A minibinder against an Acinetobacter DUF2750 protein

Our target is a DUF2750 domain-containing protein from Acinetobacter, possibly one domain of it: MENQSKQNQQEQFEFGILVLKHERPLFEENYVNMGGRMDFLKWSECSDGTGSYQPDWTAIGEADIDDPHFDDQIQEHAEHVTGCLQSWLECAKSKAIPEGYYLMPMQPSLEMLQKAEQEFNDLDIEDIQDRIVFAHQAMIQALIQSA

Our starting binder has 80 residues: MSREERIFENPDGPYLLLNKEEMSIFDELRKKMFEKYLKKHGEKVSAEIIEKFYKTIIEAILAYIENGPEALFFYFFLFS

Predicted complex (target, then binder):
Amino acid sequence: MENQSKQNQQEQFEFGILVLKHERPLFEENYVNMGGRMDFLKWSECSDGTGSYQPDWTAIGEADIDDPHFDDQIQEHAEHVTGCLQSWLECAKSKAIPEGYYLMPMQPSLEMLQKAEQEFNDLDIEDIQDRIVFAHQAMIQALIQSA
Amino acid sequence: MSREERIFENPDGPYLLLNKEEMSIFDELRKKMFEKYLKKHGEKVSAEIIEKFYKTIIEAILAYIENGPEALFFYFFLFS
């Protein structure tokens, strides 16, 4: 019972990361097409696959912008665009994936396969069933981290 | 849901939408394939074999979605 609830929470998080990976390019294209500005922003990814838009300080420095309020303005804009993305993702999740469903790639990536191979073959795990499970978990972890 | 409604296009390729039952079938077939392979071939599994098993399971799930439970009989029989 308790393990099922924790597994469902992890699966929902993993689903959210896959939706983010799929949707972010579509969001950006739509945002720019509607007149939104993505100038001087970059996507900053956390280790768990989540992230946010941040000012691209290298590009800002190269542009030599002569506005004493620009740093504050671009920071506020980055936060605004991140919020727009979150709204976009909530809409996409509500339309695309019914509750209780899982999203799996139809073709596993080379990284997924290599991680599964490494985990299965390099572990000092006595139980063959545990090795099968751990190899699968390593493959799924690779999927999440490549987002 | 039809087969087409289960497939989500993504920049890195298509993804398949599975319900709980289908995920359980995925897990069961995976365990049977690895067990049978290891009985016949020893202790190690290559990335190529892992890929073959994964893709075969995806094909089995798609057949189940389209044709129902009798479509799985062949796959479970083959690896039992």

The site has two parts. One is a target strand, Y102 to P105, which pairs with the binder's second strand. The other is a helical surface bearing L113, F120, I132, H136 and M139, which meets the binder's first two helices. Residues numbered above 80 are the target's, and lower ones are the binder's unless I say otherwise. Every structure here is a computational estimate, as is every gain, loss or tie, and nothing is measured. Each variant is made from the best design so far and compared with it.

1. With Y to P at position 54, predicted binding weakens sharply. The tyrosine, in the second helix, lies against M104, P105, P108 and M139 and hydrogen-bonds to the backbone of P105. With proline, the complex can no longer be modelled reliably. Losing the ring and disrupting the helix could both contribute. We keep the starting design.

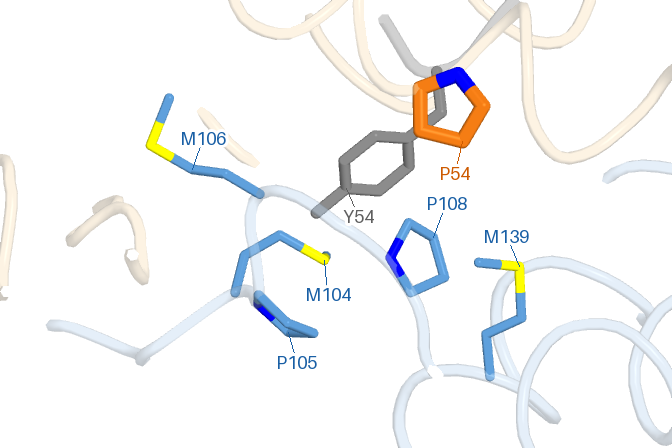
Y to P at position 54 near target M104, P105, P108 and M139, with the old side chain gray, the new one orange and the target's residues blue. The close-ups each come from a single predicted structure, whose polar contacts are dashed; the description keeps to bonds found in a majority of the models.

2. The variant with F to I at position 8, R to A at 30, E to L at 43 and I to L at 58 shows poorer predicted binding. A30 gives up arginine's hydrogen bond to the I132 backbone and its contact with H136, while L43 loses a backbone hydrogen bond to R131. I8 and L58 only graze the target. The cost may be spread over several positions, and we keep none of these changes.

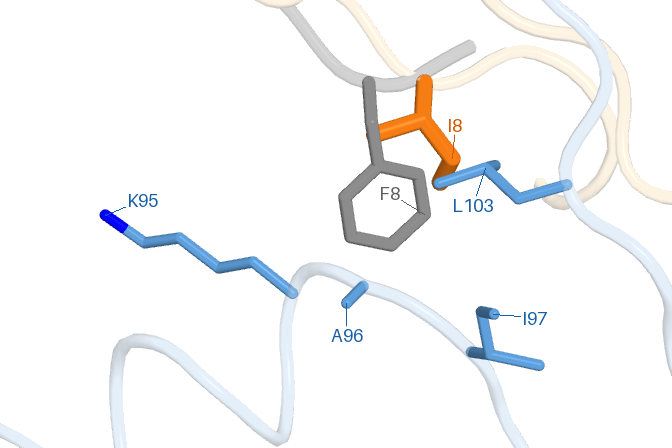
F to I at position 8, with target K95, A96, I97 and L103.

3. Should the binder carry F to P at position 8, E to Q at 9, Y to W at 15 and F to L at 34, its affinity is expected to fall. W15 keeps tyrosine's partners, but L34 no longer reaches F120. In the first strand, P8 only brushes L103, and Q9 loses a backbone hydrogen bond to the target's H22. Proline generally suits strands poorly, though we cannot single it out. The starting design stays.

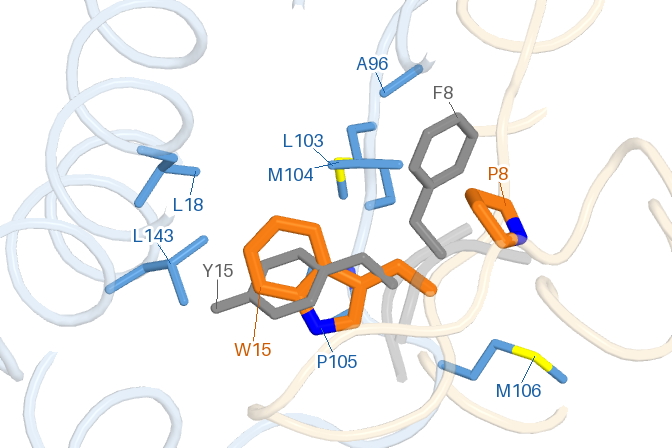
Y to W at position 15 and F to P at 8, with target A96, L103, M104 and P105.

4. The variant with L to M at position 18 is predicted to be a better binder than the best design so far. Both residues pair with the backbone of Y102 and rest against M104. Elsewhere, L38 gains I132 and I50 gains F120, while D12 loses its salt bridge to the target's K21. Flexible methionine may let the helices settle differently, but its own contacts do not explain the gain. We carry M18 forward.

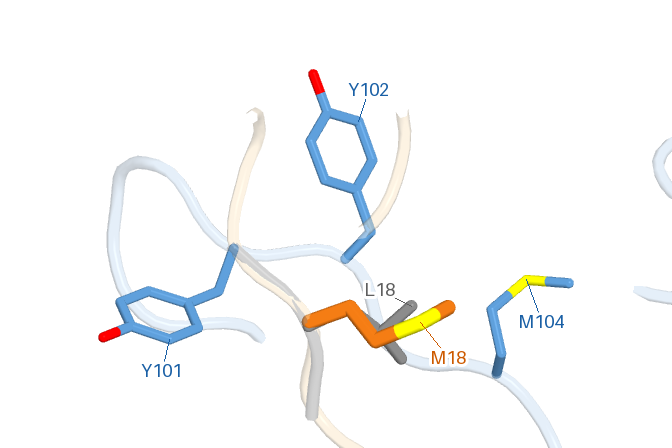
L to M at position 18, with target Y101, Y102 and M104.

5. Following F to R at position 8, F to Y at 26 and I to L at 50, the complex shows severely impaired binding in the prediction. No trustworthy arrangement emerges. F8 has no lasting contact in the best design so far, whereas F26 touches H136 and I50 sits among L113, A116, E117 and F120. An added hydroxyl or shifted branch might fit badly there, but the cause is unresolved. We drop all three changes.

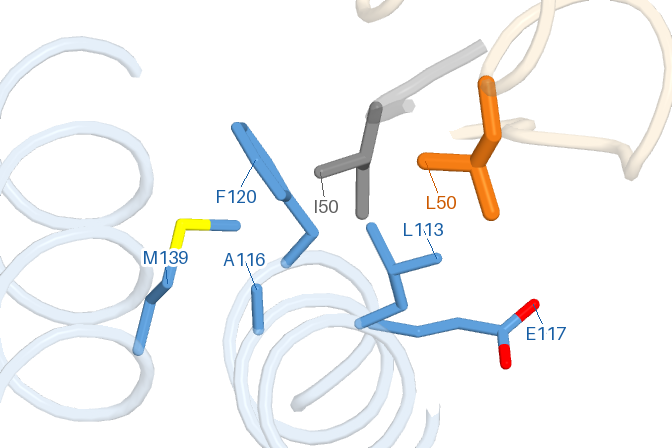
I to L at position 50, with target L113, A116, E117 and F120.

6. Against the target, the variant with I to V at position 50 is predicted to perform on par with the best design so far. Valine loses E117 but still meets L113, A116 and F120. A smaller side chain with the same branching seems sufficient for this largely nonpolar patch. With no gain, we keep isoleucine.

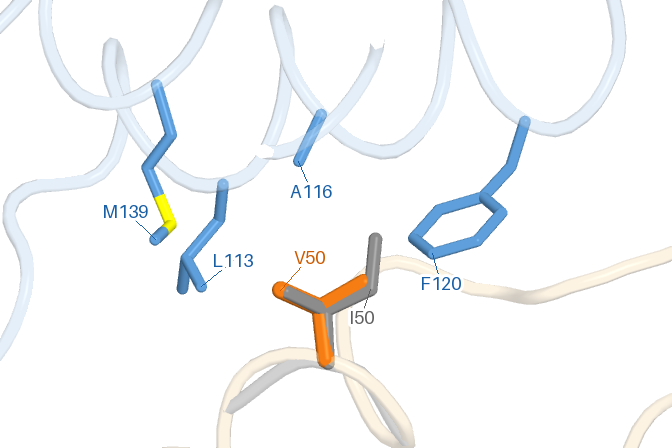
I to V at position 50, with target L113, A116, F120 and M139.

7. With F to A at position 8, F to K at 26, E to N at 43 and L to A at 62, predicted binding weakens greatly. The binder cannot be placed with confidence. Beforehand, F26 meets H136, the E43 backbone bonds to R131, and F8 and L62 have little or no contact. This is another collapse involving position 26, which makes its phenylalanine look important without proving it. Nothing is kept.

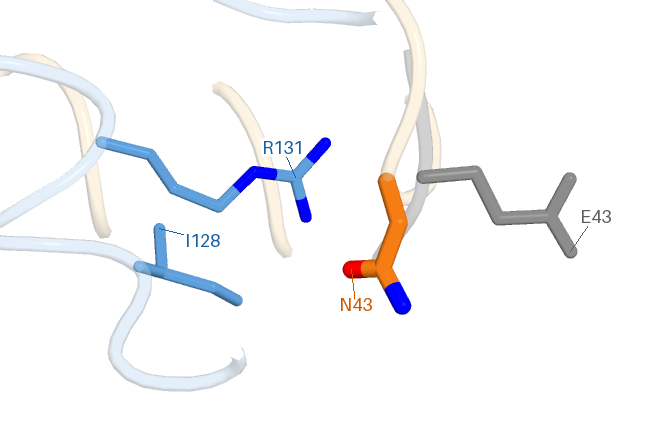
E to N at position 43, with target I128 and R131.

8. The variant with M to F at position 23 shows essentially unchanged predicted binding. At this spot in the first helix, the ring keeps methionine's contact with Y102 and adds M104. There appears to be room for either hydrophobic residue, and an extra contact need not bring a benefit. M23 stays.

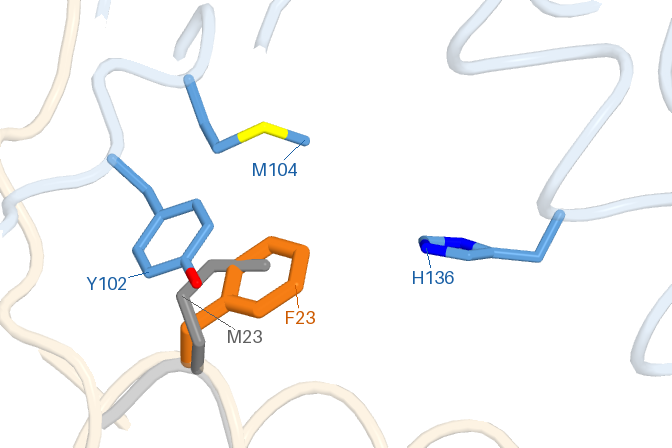
M to F at position 23, with target Y102, M104 and H136.

9. Should the binder carry M to L at position 18, N to S at 19, R to S at 30 and A to P at 47, its affinity is expected to drop. S19 still touches Y101, but S30 loses the hydrogen bond that arginine now makes to H136. P47, lacking an amide hydrogen, loses the backbone bond to E117. L18 also undoes our earlier gain, so there are several plausible causes. We discard the set.

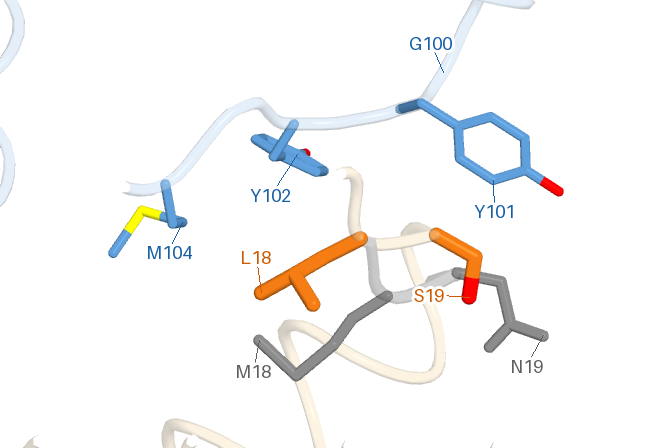
M to L at position 18 and N to S at 19, with target G100, Y101, Y102 and M104.

10. The variant with F to R at position 8, V to A at 45 and F to D at 73 is computed to be about as good a binder as the best design so far. R8 reaches A96 and L103, and A45 preserves both the F120 contact and the backbone bond to N121. Position 73 stays clear of the target. This suggests that R8 alone does not account for the collapse of variant 5. The best design is unchanged.

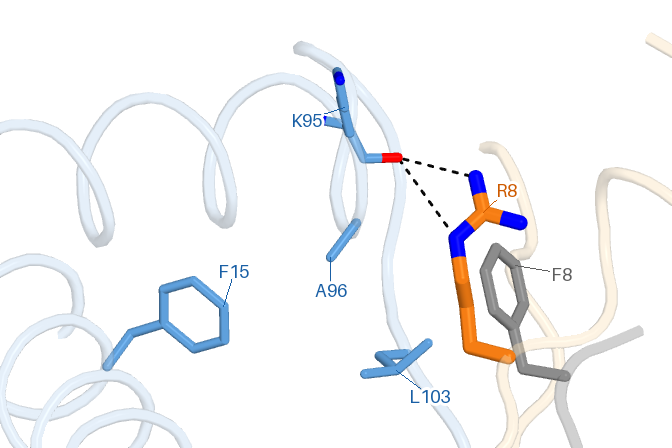
F to R at position 8, with target K95, A96 and L103.

11. Following R to I at position 30, the complex shows impaired predicted binding. Isoleucine touches M139 but gives up both the hydrogen bond and the packing with H136. D27 picks up a hydrogen bond to that histidine, apparently without making up the loss. Because this change stands alone, we can infer that being hydrophobic is not enough here. We retain arginine.

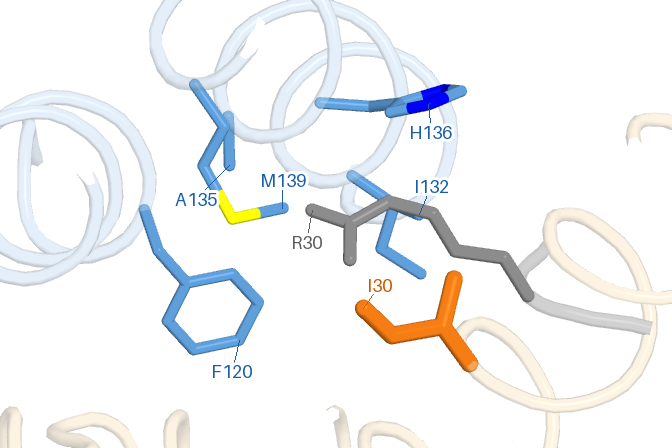
R to I at position 30, with target F120, I132, H136 and M139.

12. Against the target, the variant with E to Q at position 5, R to Y at 30 and F to I at 34 is predicted to perform far worse than the best design so far. Position 5 stays out of contact. Y30 trades H136 for F120 and M139, and I34 keeps F120 and I132. The contacts hardly explain so large a fall, though a poorly placed hydroxyl or the lost ring at 34 might. We keep none of it.

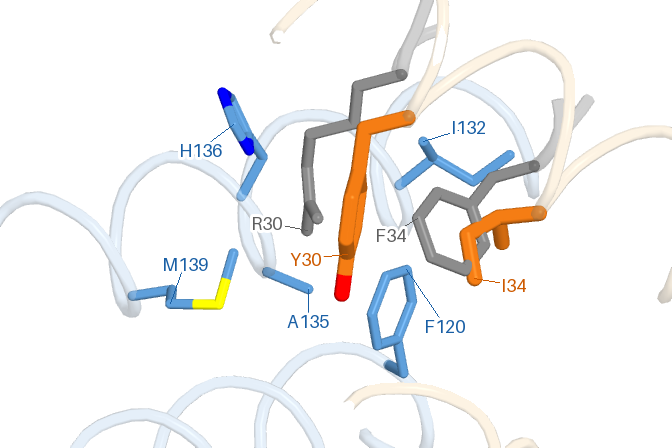
R to Y at position 30 and F to I at 34, with target F120, I132, H136 and M139.

13. With R to Y at position 6, K to V at 20, R to M at 30 and E to V at 51, predicted binding weakens steeply. Y6 loses Y101, while V20 settles against G100. M30 and V51 still touch H136 and L113 respectively, but their hydrogen bonds to H136 and Q107 are gone, as is the A47 backbone bond to E117. These polar losses together may account for the result. The changes are dropped.

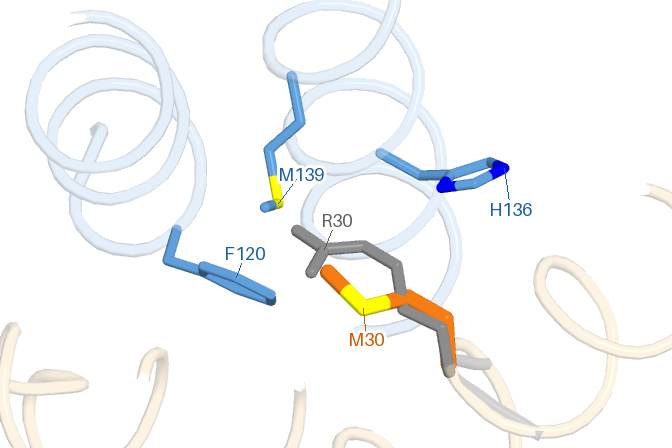
R to M at position 30, with target F120, H136 and M139.

14. The variant with P to L at position 11, K to Q at 20, E to K at 35 and K to L at 55 shows about the same predicted binding. L11 and Q20 only skim the target. K35 and L55 remain against Q129 and Q107 respectively, but neither makes the former hydrogen bond. Those particular bonds look dispensable, perhaps because water competes for them. We stay with the best design so far.

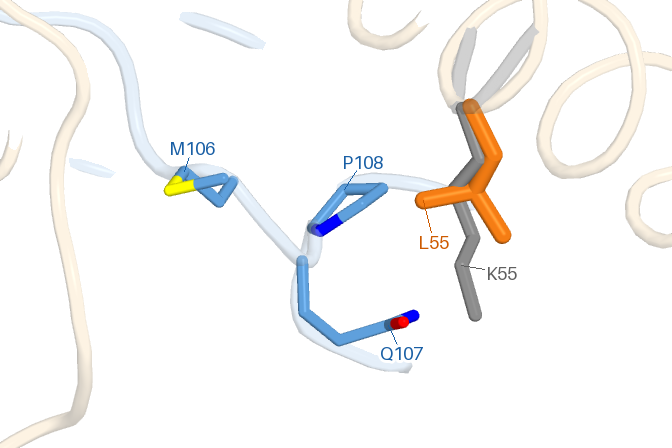
K to L at position 55, with target M106, Q107 and P108.

15. Should the binder carry E to Y at position 5, F to M at 8, N to S at 10 and E to P at 35, its affinity is expected to hold steady. Y5 finds the target's N8 and Q12, M8 finds S94, and S10 stays free. P35 swaps a hydrogen bond for packing against I128 and Q129, while L38 loses I128 and I132. Gains and losses may cancel, and nothing is carried forward.

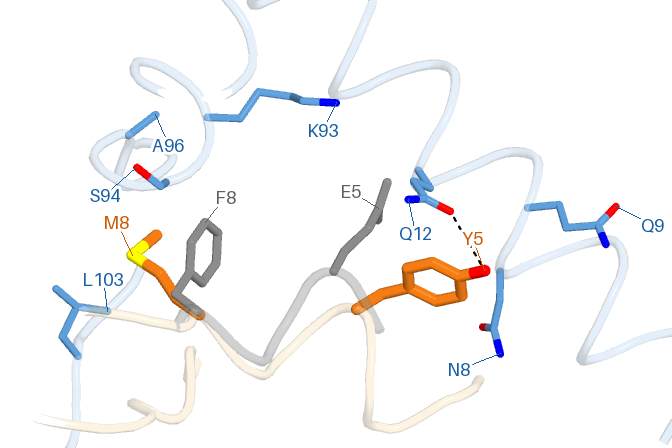
F to M at position 8 and E to Y at 5, with target N8, Q12, S94 and L103.

16. The variant with I to T at position 7, Y to A at 15, R to F at 30 and E to L at 35 is predicted to be a better binder than the best design so far. T7 keeps M106, and A15 retains only L103. F30 spans F120, I132, H136 and M139, L35 moves onto I132, and F26 gains M104 and M139. A fuller hydrophobic face on the first helix is a plausible reason. Unlike I30 or Y30, F30 stays against H136, and it covers more of the patch than M30, although no variant isolates its effect. We carry all four changes forward.

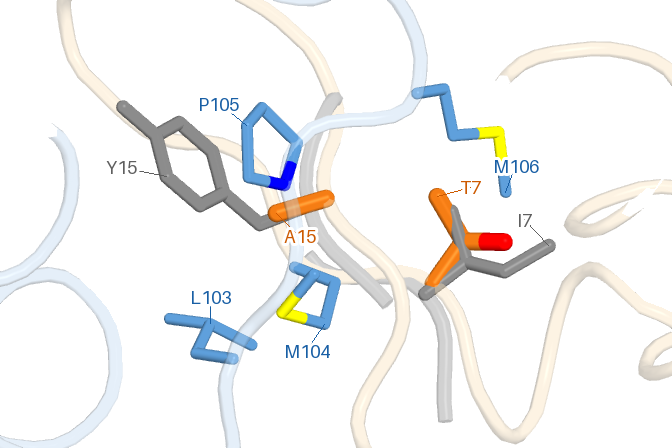
Y to A at position 15 and I to T at 7, with target L103, M104, P105 and M106.

17. Following E to P at position 43, the complex shows much the same predicted binding. The glutamate, in the loop between the first two helices, has by now no persistent contact, and proline restores a backbone hydrogen bond to R131. The loop seems to accept the rigid residue without profiting from it. E43 stays.

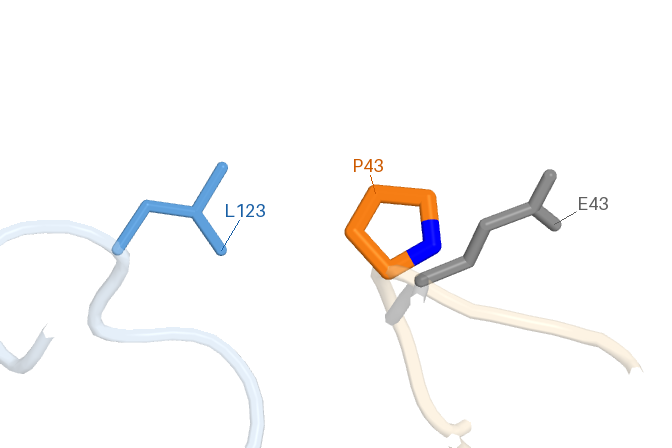
E to P at position 43, with target L123.

18. Against the target, the variant with F to R at position 8, D to G at 27 and L to D at 62 is predicted to perform better than the best design so far. R8 keeps L103 and adds a hydrogen bond to the S94 backbone. G27 gives up its hydrogen bond to H136 and D62 leaves M106, while F30 gains A135. The new bond or a better seated F30 may help, but R8 brought no gain in earlier combinations, so the credit stays shared. We keep all three.

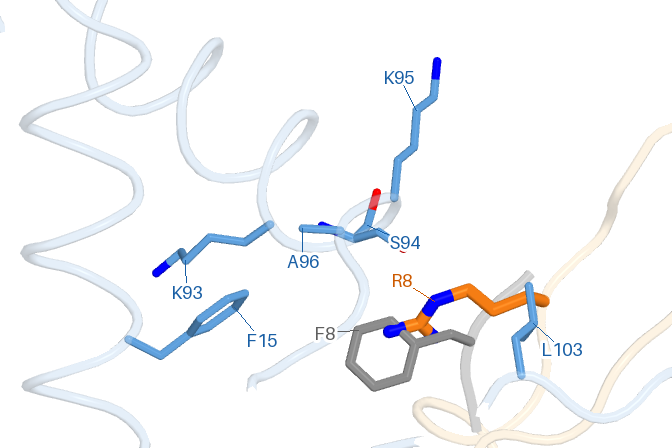
F to R at position 8, with target S94, K95, A96 and L103.

Variant 18 is the best overall, with a confidently modelled interface and far better predicted binding than the start. It carries T7, R8, A15, M18, G27, F30, L35 and D62: MSREERTRENPDGPALLMNKEEMSIFGELFKKMFLKYLKKHGEKVSAEIIEKFYKTIIEAIDAYIENGPEALFFYFFLFS

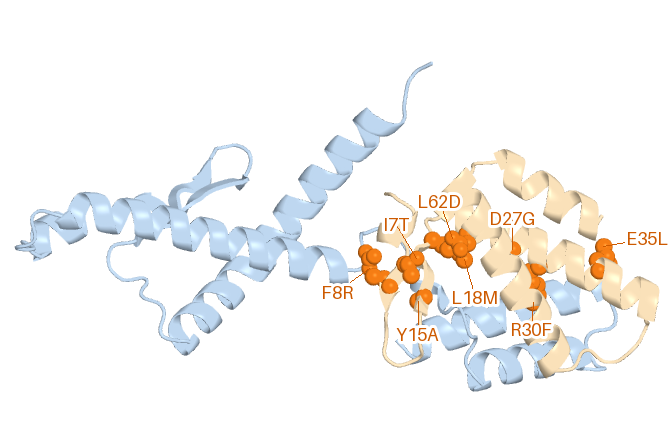
The whole final complex, with the target pale blue, the binder pale orange and side chains that differ from the start as orange spheres.

So what does this target want? The predictions favor a strand that pairs through P14, L16 and M18 with the backbones of M106, M104 and Y102. Methionine is preferred to leucine at 18, while position 15 can be small.

On the first helix, they favor a broad hydrophobic face, with phenylalanines at 26, 30 and 34 and leucines at 35 and 38 covering the surface around F120, I132, H136 and M139. On the second, they favor tyrosine at 54 and isoleucine or valine at 50. Arginine at 8 and glutamate at 51 supply hydrogen bonds in the best design, though neither is tested alone. Positions 23, 35, 43 and 55 appear more forgiving.

The clearest things to avoid, in these predictions, are proline at 54 and isoleucine at 30. Replacing F26 or F34, or putting alanine, serine, methionine or tyrosine at 30, also looks risky, with the caution that those changes are only seen in combination with others.